# Editing a nanobody against the carrier domain of gramicidin S synthase 1

The target is the carrier domain of gramicidin S synthase 1 from Brevibacillus brevis. The site is largely helical, with nonpolar I37, I40 and A44 among polar and charged side chains.

Target: APRNEIEETLVTIWQDVLGIEKIGIKDNFYALGGDSIKAIQVAARLHSYQLKLETKDLLKYPTIDQLVHYIKDSK

Starting nanobody: QVQLQESGGGLVQAGGSLRLSCTASGRTDSILLMGWFRQAPGKEREFVATVYWDNGMTDYADSVKGRFTISRDNAKNTVYLQMNSLKPEDTAVYYCAAFVGLRGRYSNAEIYWGQGTQVTVSS

Predicted structure:
């Protein structure tokens, strides 16, 4: 399903950007060591999938499951 | 390798304007986006604005939205930051950044930084 594909993509992106193998969809990006620079790297990776994300969006929706809902709702 | 050269900083009165420039040289064909960060004394470096190299899409920190405009000139490998309605709290060293992708898999972008340019806004 589209939701599962976006979720899987975000897990992979977060693993790469954060350098962490185990990522839960309810884990907080900033609690895992995220910062504004890493948020831009996430946004840049999503940009290649033609998904728009502003850095402030990750502050509002810092977990994968929240971000998936936001991305789907903003389409 | 990418080298970044900033220019345009200086001293300006509150309400005034400045335009920063940053030119990239070296291995520039892999630039994904460029942007600006700033760091005031005693504070962490903070995001200001970015622009994507492929389509010109921009992103701004809330504190500068409506006052600052980022733009690009791909032919000159240059990014600009037009800063209007400047406030004393905009005082900081402004750093240009280039996020460069490696060929192949989506490894983390390498980040290149300029040496910074001082912007001082007096009341």
């Amino acid at each position: 399903a589209p939701r599962n594909e976006i979720e899987e993509t975000l897990v992979t992106i977060w693993q790469d950007v954060l350098g962490i193998e185990k990522i839960g969809i309810k884990d907080n990006f900033y609690a895992l060591g995220g910062d504004s620079i890493k948020a831009i790297q996430v946004a840049a990776r999503l940009h290649s999938y033609q998904l728009k994300l502003e850095t402030k969006d990750l502050l509002k929706y810092p977990t994968i499951d929240q971000l998936v809902h936001y991305i789907k709702d903003s389409k | 390798q990418v080298q970044l050269q900033e220019s345009g900083g200086g001293l300006v009165q509150a309400g005034g304007s400045l335009r920063l420039s940053c030119t990239a040289s070296g291995r520039t064909d892999s630039i994904l986006l460029m942007g600006w960060f700033r760091q005031a004394p005693g504070k962490e470096r903070e995001f200001v604005a970015t622009v994507y190299w492929d389509n010109g899409m921009t992103d701004y920190a809330d504190s500068v939205k409506g006052r600052f405009t980022i733009s690009r000139d791909n032919a000159k490998n240059t990014v600009y930051l037009q800063m209007n309605s400047l406030k004393p709290e905009d005082t900081a060293v402004y750093y240009c950044a280039a996020f460069v992708g490696l060929r192949g898999r989506y490894s983390n972008a390498e980040i290149y930084w300029g040496q910074g340019t001082q912007v001082t806004v007096s009341s």

All structures and binding outcomes here are predicted, and none is measured. Numbering runs sequentially along each chain, without an antibody scheme. Each trial edits the incumbent, the best design so far, and is compared with it.

## Trial 1: N55G and N108D

In the N55G/N108D variant, predicted recognition of the target is far poorer. N55 in CDR2 originally grazes target H47, and N108 in CDR3 hydrogen-bonds to the backbone of target D16. The variant cannot be placed reliably. Repulsion between D108 and target D16 is plausible, but neither edit is tested alone.

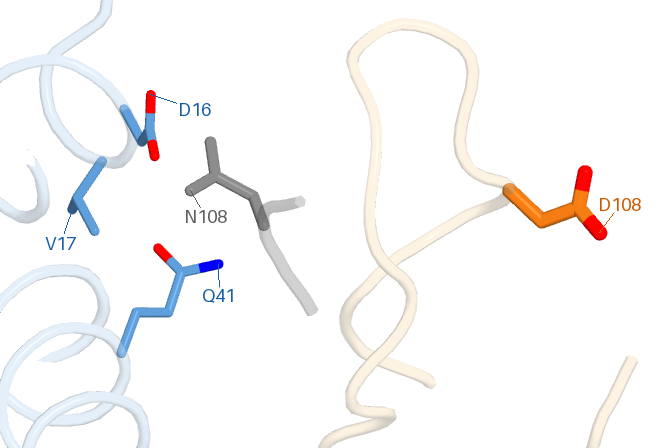
N108D laid onto the earlier pose near target D16, V17 and Q41, with the old side chain gray, the new one orange and target residues blue. These views use one predicted model apiece and draw its polar contacts as dashes; the text goes by what most predictions agree on, which may be fewer bonds.

## Trial 2: Y52I and Y106L

The Y52I/Y106L variant is assessed next, and its computed binding is much weaker. Y52 in CDR2 hydrogen-bonds to the backbone of target A43 and A44 and rests against A44 and H47. Y106 in CDR3 lies against target R45 and S48. Both replacements lack a ring and a hydroxyl, and no dependable pose emerges.

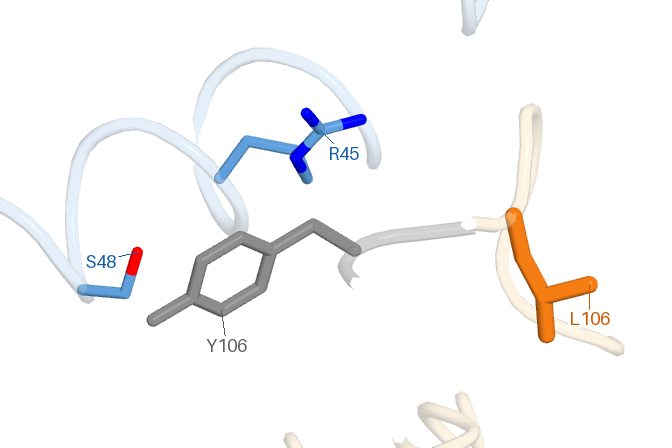
Y106L laid onto the earlier pose beside target R45 and S48.

## Trial 3: A109D

Should A109D be adopted, the target is expected to be held more tightly. The backbone of A109 in CDR3 hydrogen-bonds to target Q41, whereas aspartate only brushes Q41 and R45. These light contacts explain little, although a negative charge near arginine may help. A109D is carried forward.

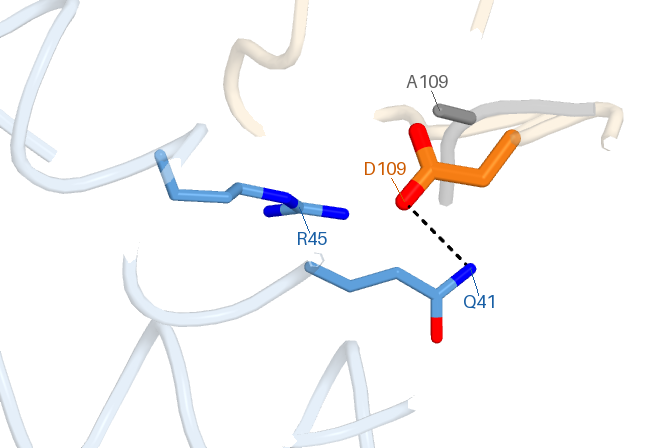
A109D beside target Q41 and R45.

## Trial 4: F99N

For F99N, the model expects binding to fall sharply. F99 in CDR3 covers target I37, I40 and Q41, while asparagine only skims I40, Q41 and A44. Binder Y52 also loses its bond to target A44. A small polar group seems a poor cover for this nonpolar patch, despite new contacts elsewhere.

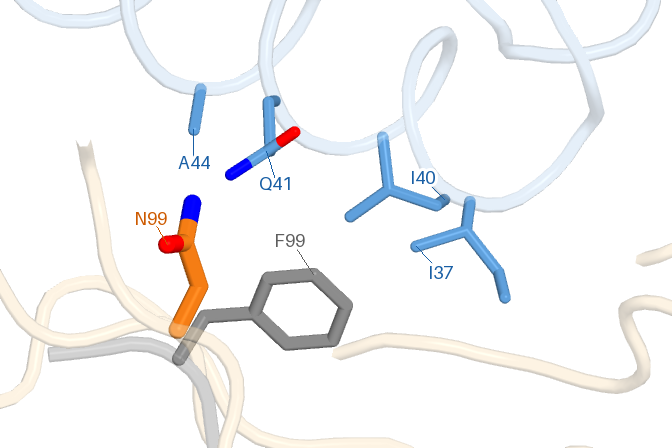
F99N among target I37, I40, Q41 and A44.

## Trial 5: N55D and G101I

The N55D/G101I variant should bind more tightly than the incumbent. In CDR2, slight contact with target H47 gives way to a salt bridge between D55 and target K52. In CDR3, where glycine has no lasting contact, I101 settles against target Q41, A44 and R45. Either change could account for the gain, and both are kept.

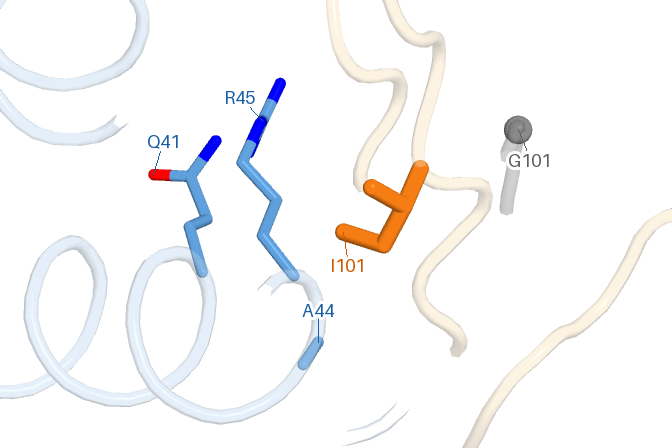
G101I beside target Q41, A44 and R45.

## Trial 6: F99L and R103G

In the F99L/R103G variant, predicted recognition is poorer. Leucine keeps phenylalanine's contact with target Q41 but gives up I40. R103 in CDR3 lightly touches target R45, S48 and Y49, and glycine grazes only R45. Reduced cover of I40 may matter, though the binder's D55 salt bridge also disappears.

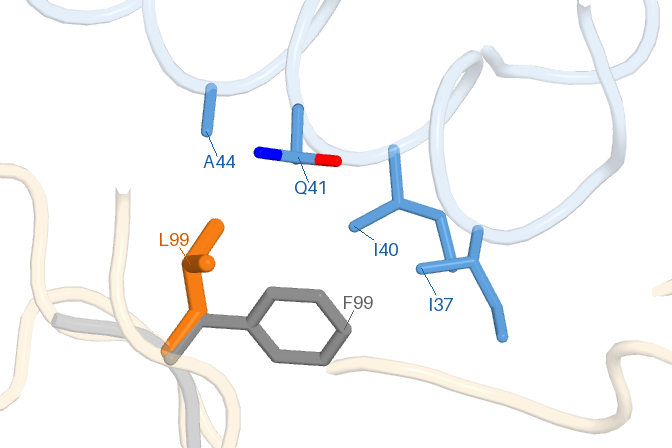
F99L among target I37, I40, Q41 and A44.

## Trial 7: Y52L and Y106N

For the Y52L/Y106N variant, computed binding is much weaker than the incumbent's. Leucine still meets target H47 but cannot reproduce tyrosine's bonds to the A43 and A44 backbone. Y106, which now lies against target Q15 and bonds through its backbone to D16, becomes an asparagine that merely brushes D16 and G19. Binder D54 and D55 also lose polar contacts, suggesting a loosened CDR2.

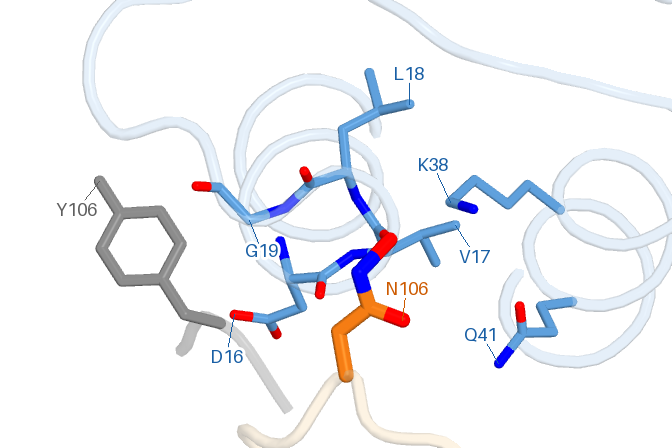
Y106N, with the old binder laid onto the new pose, near target D16, G19 and Q41.

## Trial 8: L33I and G104Y

With L33I and G104Y, the target is expected to be held far more weakly. In CDR1, isoleucine turns light contact with target I40 and A44 into closer packing. In CDR3, G104 grazes target D16, but tyrosine finds no stable partner. Binder Y52 loses its hold on target A44, so either edit may disturb a more valuable contact.

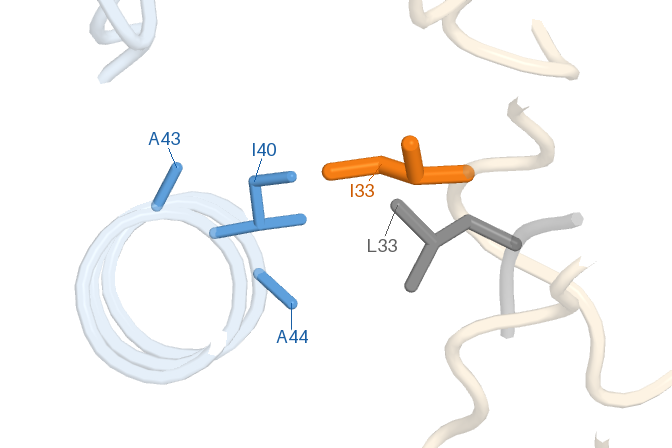
L33I beside target I40, A43 and A44.

## Trial 9: M57F

For M57F, the model expects binding to rise. Methionine in CDR2 lies against target H47 and K52, and phenylalanine against K52 alone. The contacts do not explain the gain, but a rigid ring may suit lysine's long hydrocarbon stem. M57F joins the incumbent.

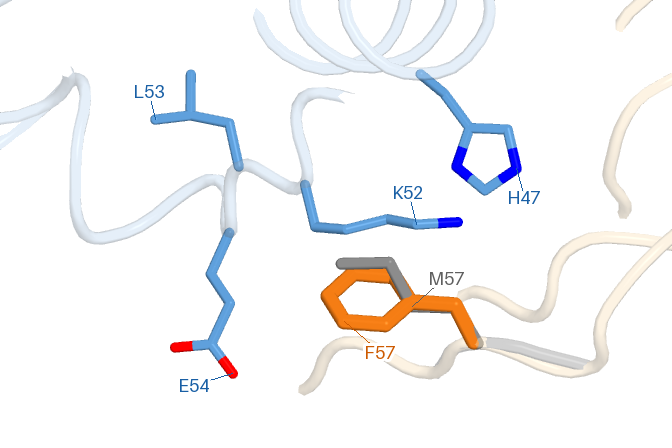
M57F near target H47, K52, L53 and E54.

## Trial 10: T50V and F99R

The T50V/F99R variant should bind far less tightly. Position 50 in CDR2 only skims target I40 with either side chain. Arginine at 99 trades I40 for target Q41, and binder D109 loses the hydrogen bond it now makes to Q41. A charge beside the nonpolar patch is the likelier cause, though it is not isolated.

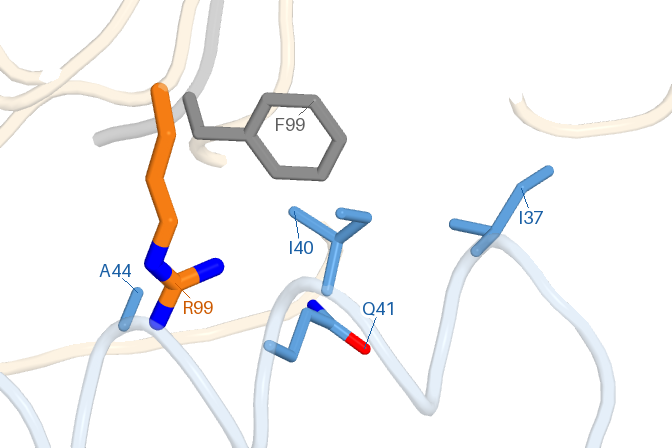
F99R among target I37, I40, Q41 and A44.

## Trial 11: Y106G

In the Y106G variant, predicted recognition is essentially intact. Tyrosine's contacts with target Q15 and G19 vanish, but the backbone hydrogen bond to D16 survives. The ring therefore appears dispensable in this design. The incumbent keeps Y106.

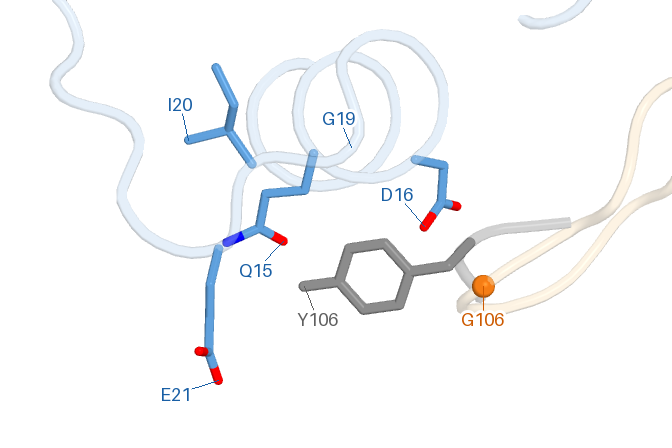
Y106G near target Q15, D16 and G19.

## Trial 12: Y52A and I111L

For the Y52A/I111L variant, modelled binding is much weaker. Alanine retains contact with target H47 but loses the packing against A44 and the bonds to the A43 and A44 backbone. I111 in CDR3 grazes target I37 and Q41, and leucine only I37. The common loss with trials 2 and 7 implicates Y52, although each includes a second edit.

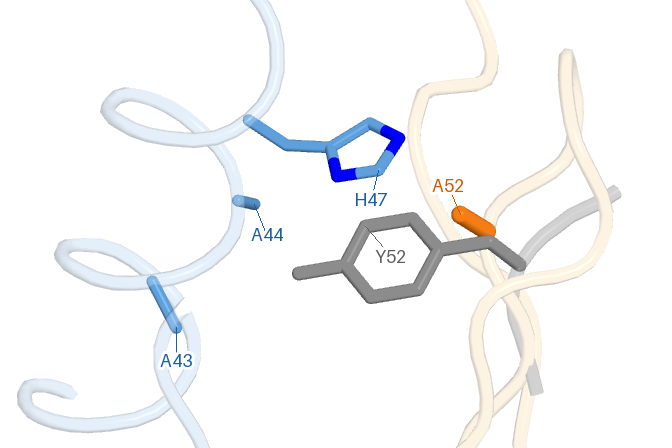
Y52A beside target A43, A44 and H47.

## Trial 13: F99Y and Y106N

Should F99Y and Y106N be adopted, the predicted hold on the target weakens. Tyrosine at 99 shifts from target I40 to Q41 and A44. Asparagine at 106 leaves target Q15, G19 and D16, bonding through its backbone to R45 instead. Even an aromatic replacement may fit poorly at 99, but the lost D16 bond could also contribute.

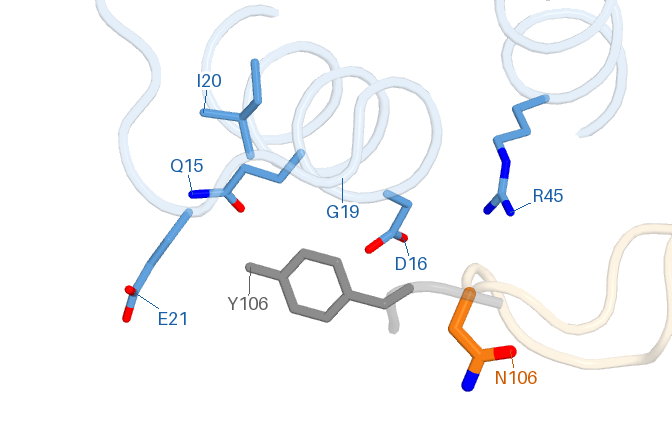
Y106N near target Q15, D16, G19 and R45.

## Trial 14: I101E

For I101E, the model expects binding to hold roughly steady. Isoleucine's contacts with target Q41, A44 and R45 are lost, and glutamate forms no lasting replacement. Binder F99 regains target I37 and binder L102 meets target R45, which may compensate. The edit is not kept.

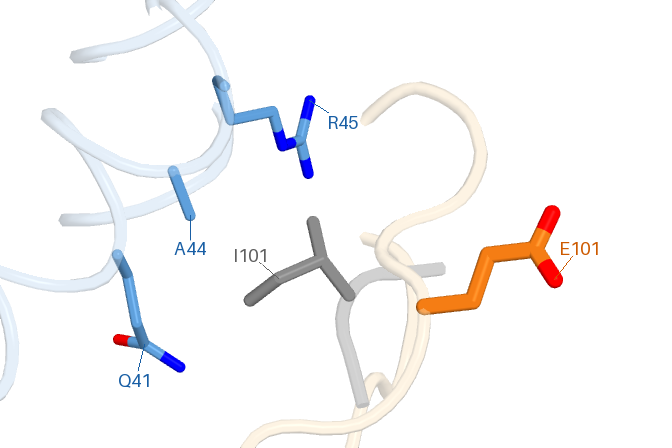
I101E near target Q41, A44 and R45.

## Trial 15: I101Q

The I101Q variant should bind about as well as the incumbent. Glutamine likewise leaves target Q41, A44 and R45, while binder F99 again reaches target I37. Acidic and neutral replacements fare alike, so isoleucine's packing seems nonessential. I101 nevertheless stays.

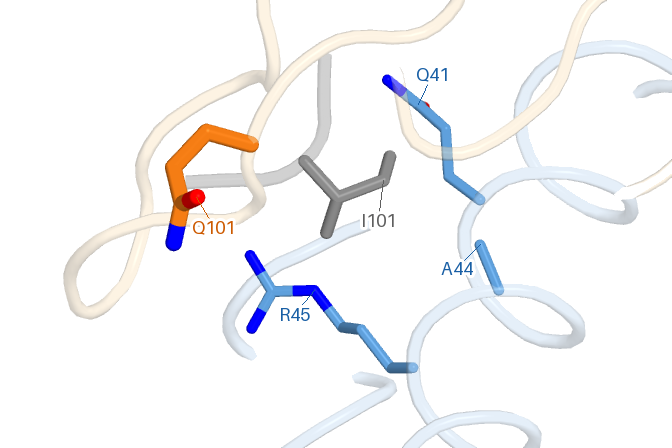
I101Q near target Q41, A44 and R45.

## Trial 16: F57A and R105F

In the F57A/R105F variant, predicted recognition is far poorer. F57 rests on target K52. R105 in CDR3 lies against target T12, hydrogen-bonds to Q15 and forms a salt bridge with D16. Neither replacement maintains contact, so the cost cannot be divided between the lost ring and the lost charge.

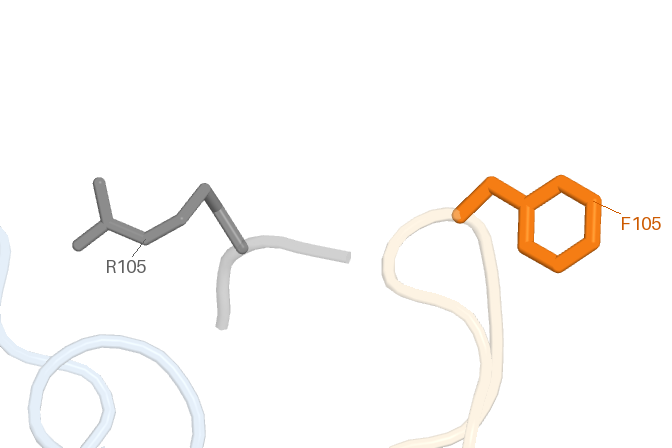
R105F, with the old binder laid onto the new pose and no target residue close enough to draw.

## Trial 17: L32D and W53L

For the L32D/W53L variant, computed binding is stronger. L32 in CDR1 touches target A44, whereas aspartate has no persistent contact. Position 53 in CDR2 has none before or after. The contacts leave this gain unexplained, and both edits are kept.

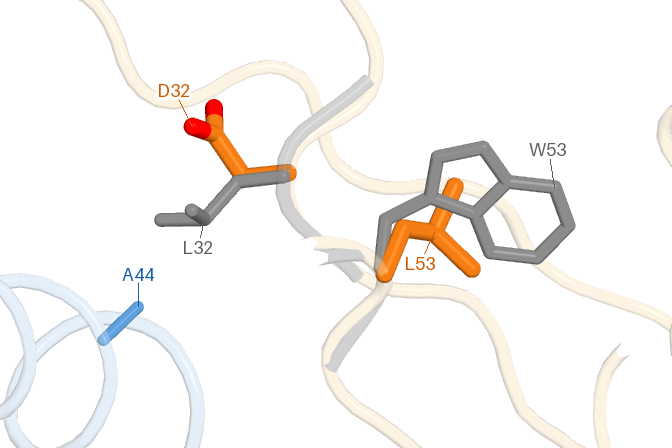
L32D and W53L, with target A44.

## The resulting design

The best design carries L32D, W53L, N55D, M57F, G101I and A109D. It has a confidently modelled interface and is predicted to bind far better than the starting nanobody.

Final nanobody: QVQLQESGGGLVQAGGSLRLSCTASGRTDSIDLMGWFRQAPGKEREFVATVYLDDGFTDYADSVKGRFTISRDNAKNTVYLQMNSLKPEDTAVYYCAAFVILRGRYSNDEIYWGQGTQVTVSS

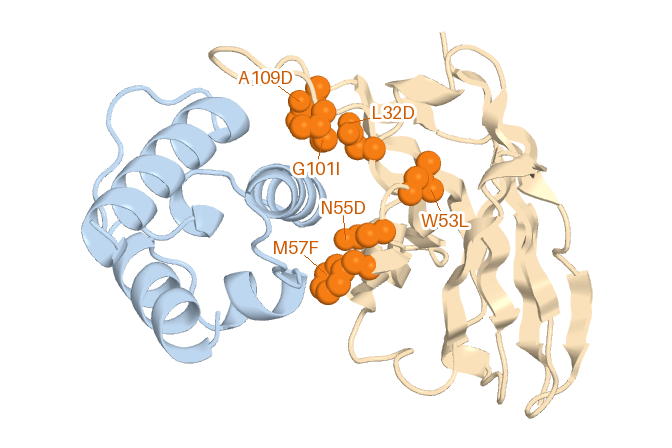
The final complex, with the target pale blue, the binder pale orange and side chains that differ from the start as orange spheres.

## What this target wants

The predictions favor aromatic cover for target I37 and I40, supplied by binder F99 and by F37, F47 and W113 in the framework, which the trials leave untested. They also favor tyrosine at binder position 52, whose ring lies against target A44 and H47 while its hydroxyl can reach the helix backbone.

Around this core, the preferred designs pair acidic side chains with basic ones. Binder D55 meets target K52, and binder D109 ends up forming a salt bridge with target R45 and a hydrogen bond to Q41. Phenylalanine at binder position 57 also suits target K52. Binder position 101 tolerates polar side chains, and 106 can lose its ring while its backbone still bonds to target D16.

The predictions argue against replacing binder F99 or Y52. Every variant that does so fares worse, although only F99N is tested alone. Removing F57 and R105 together is also disfavored, as is pairing N108D with N55G, or L33I with G104Y.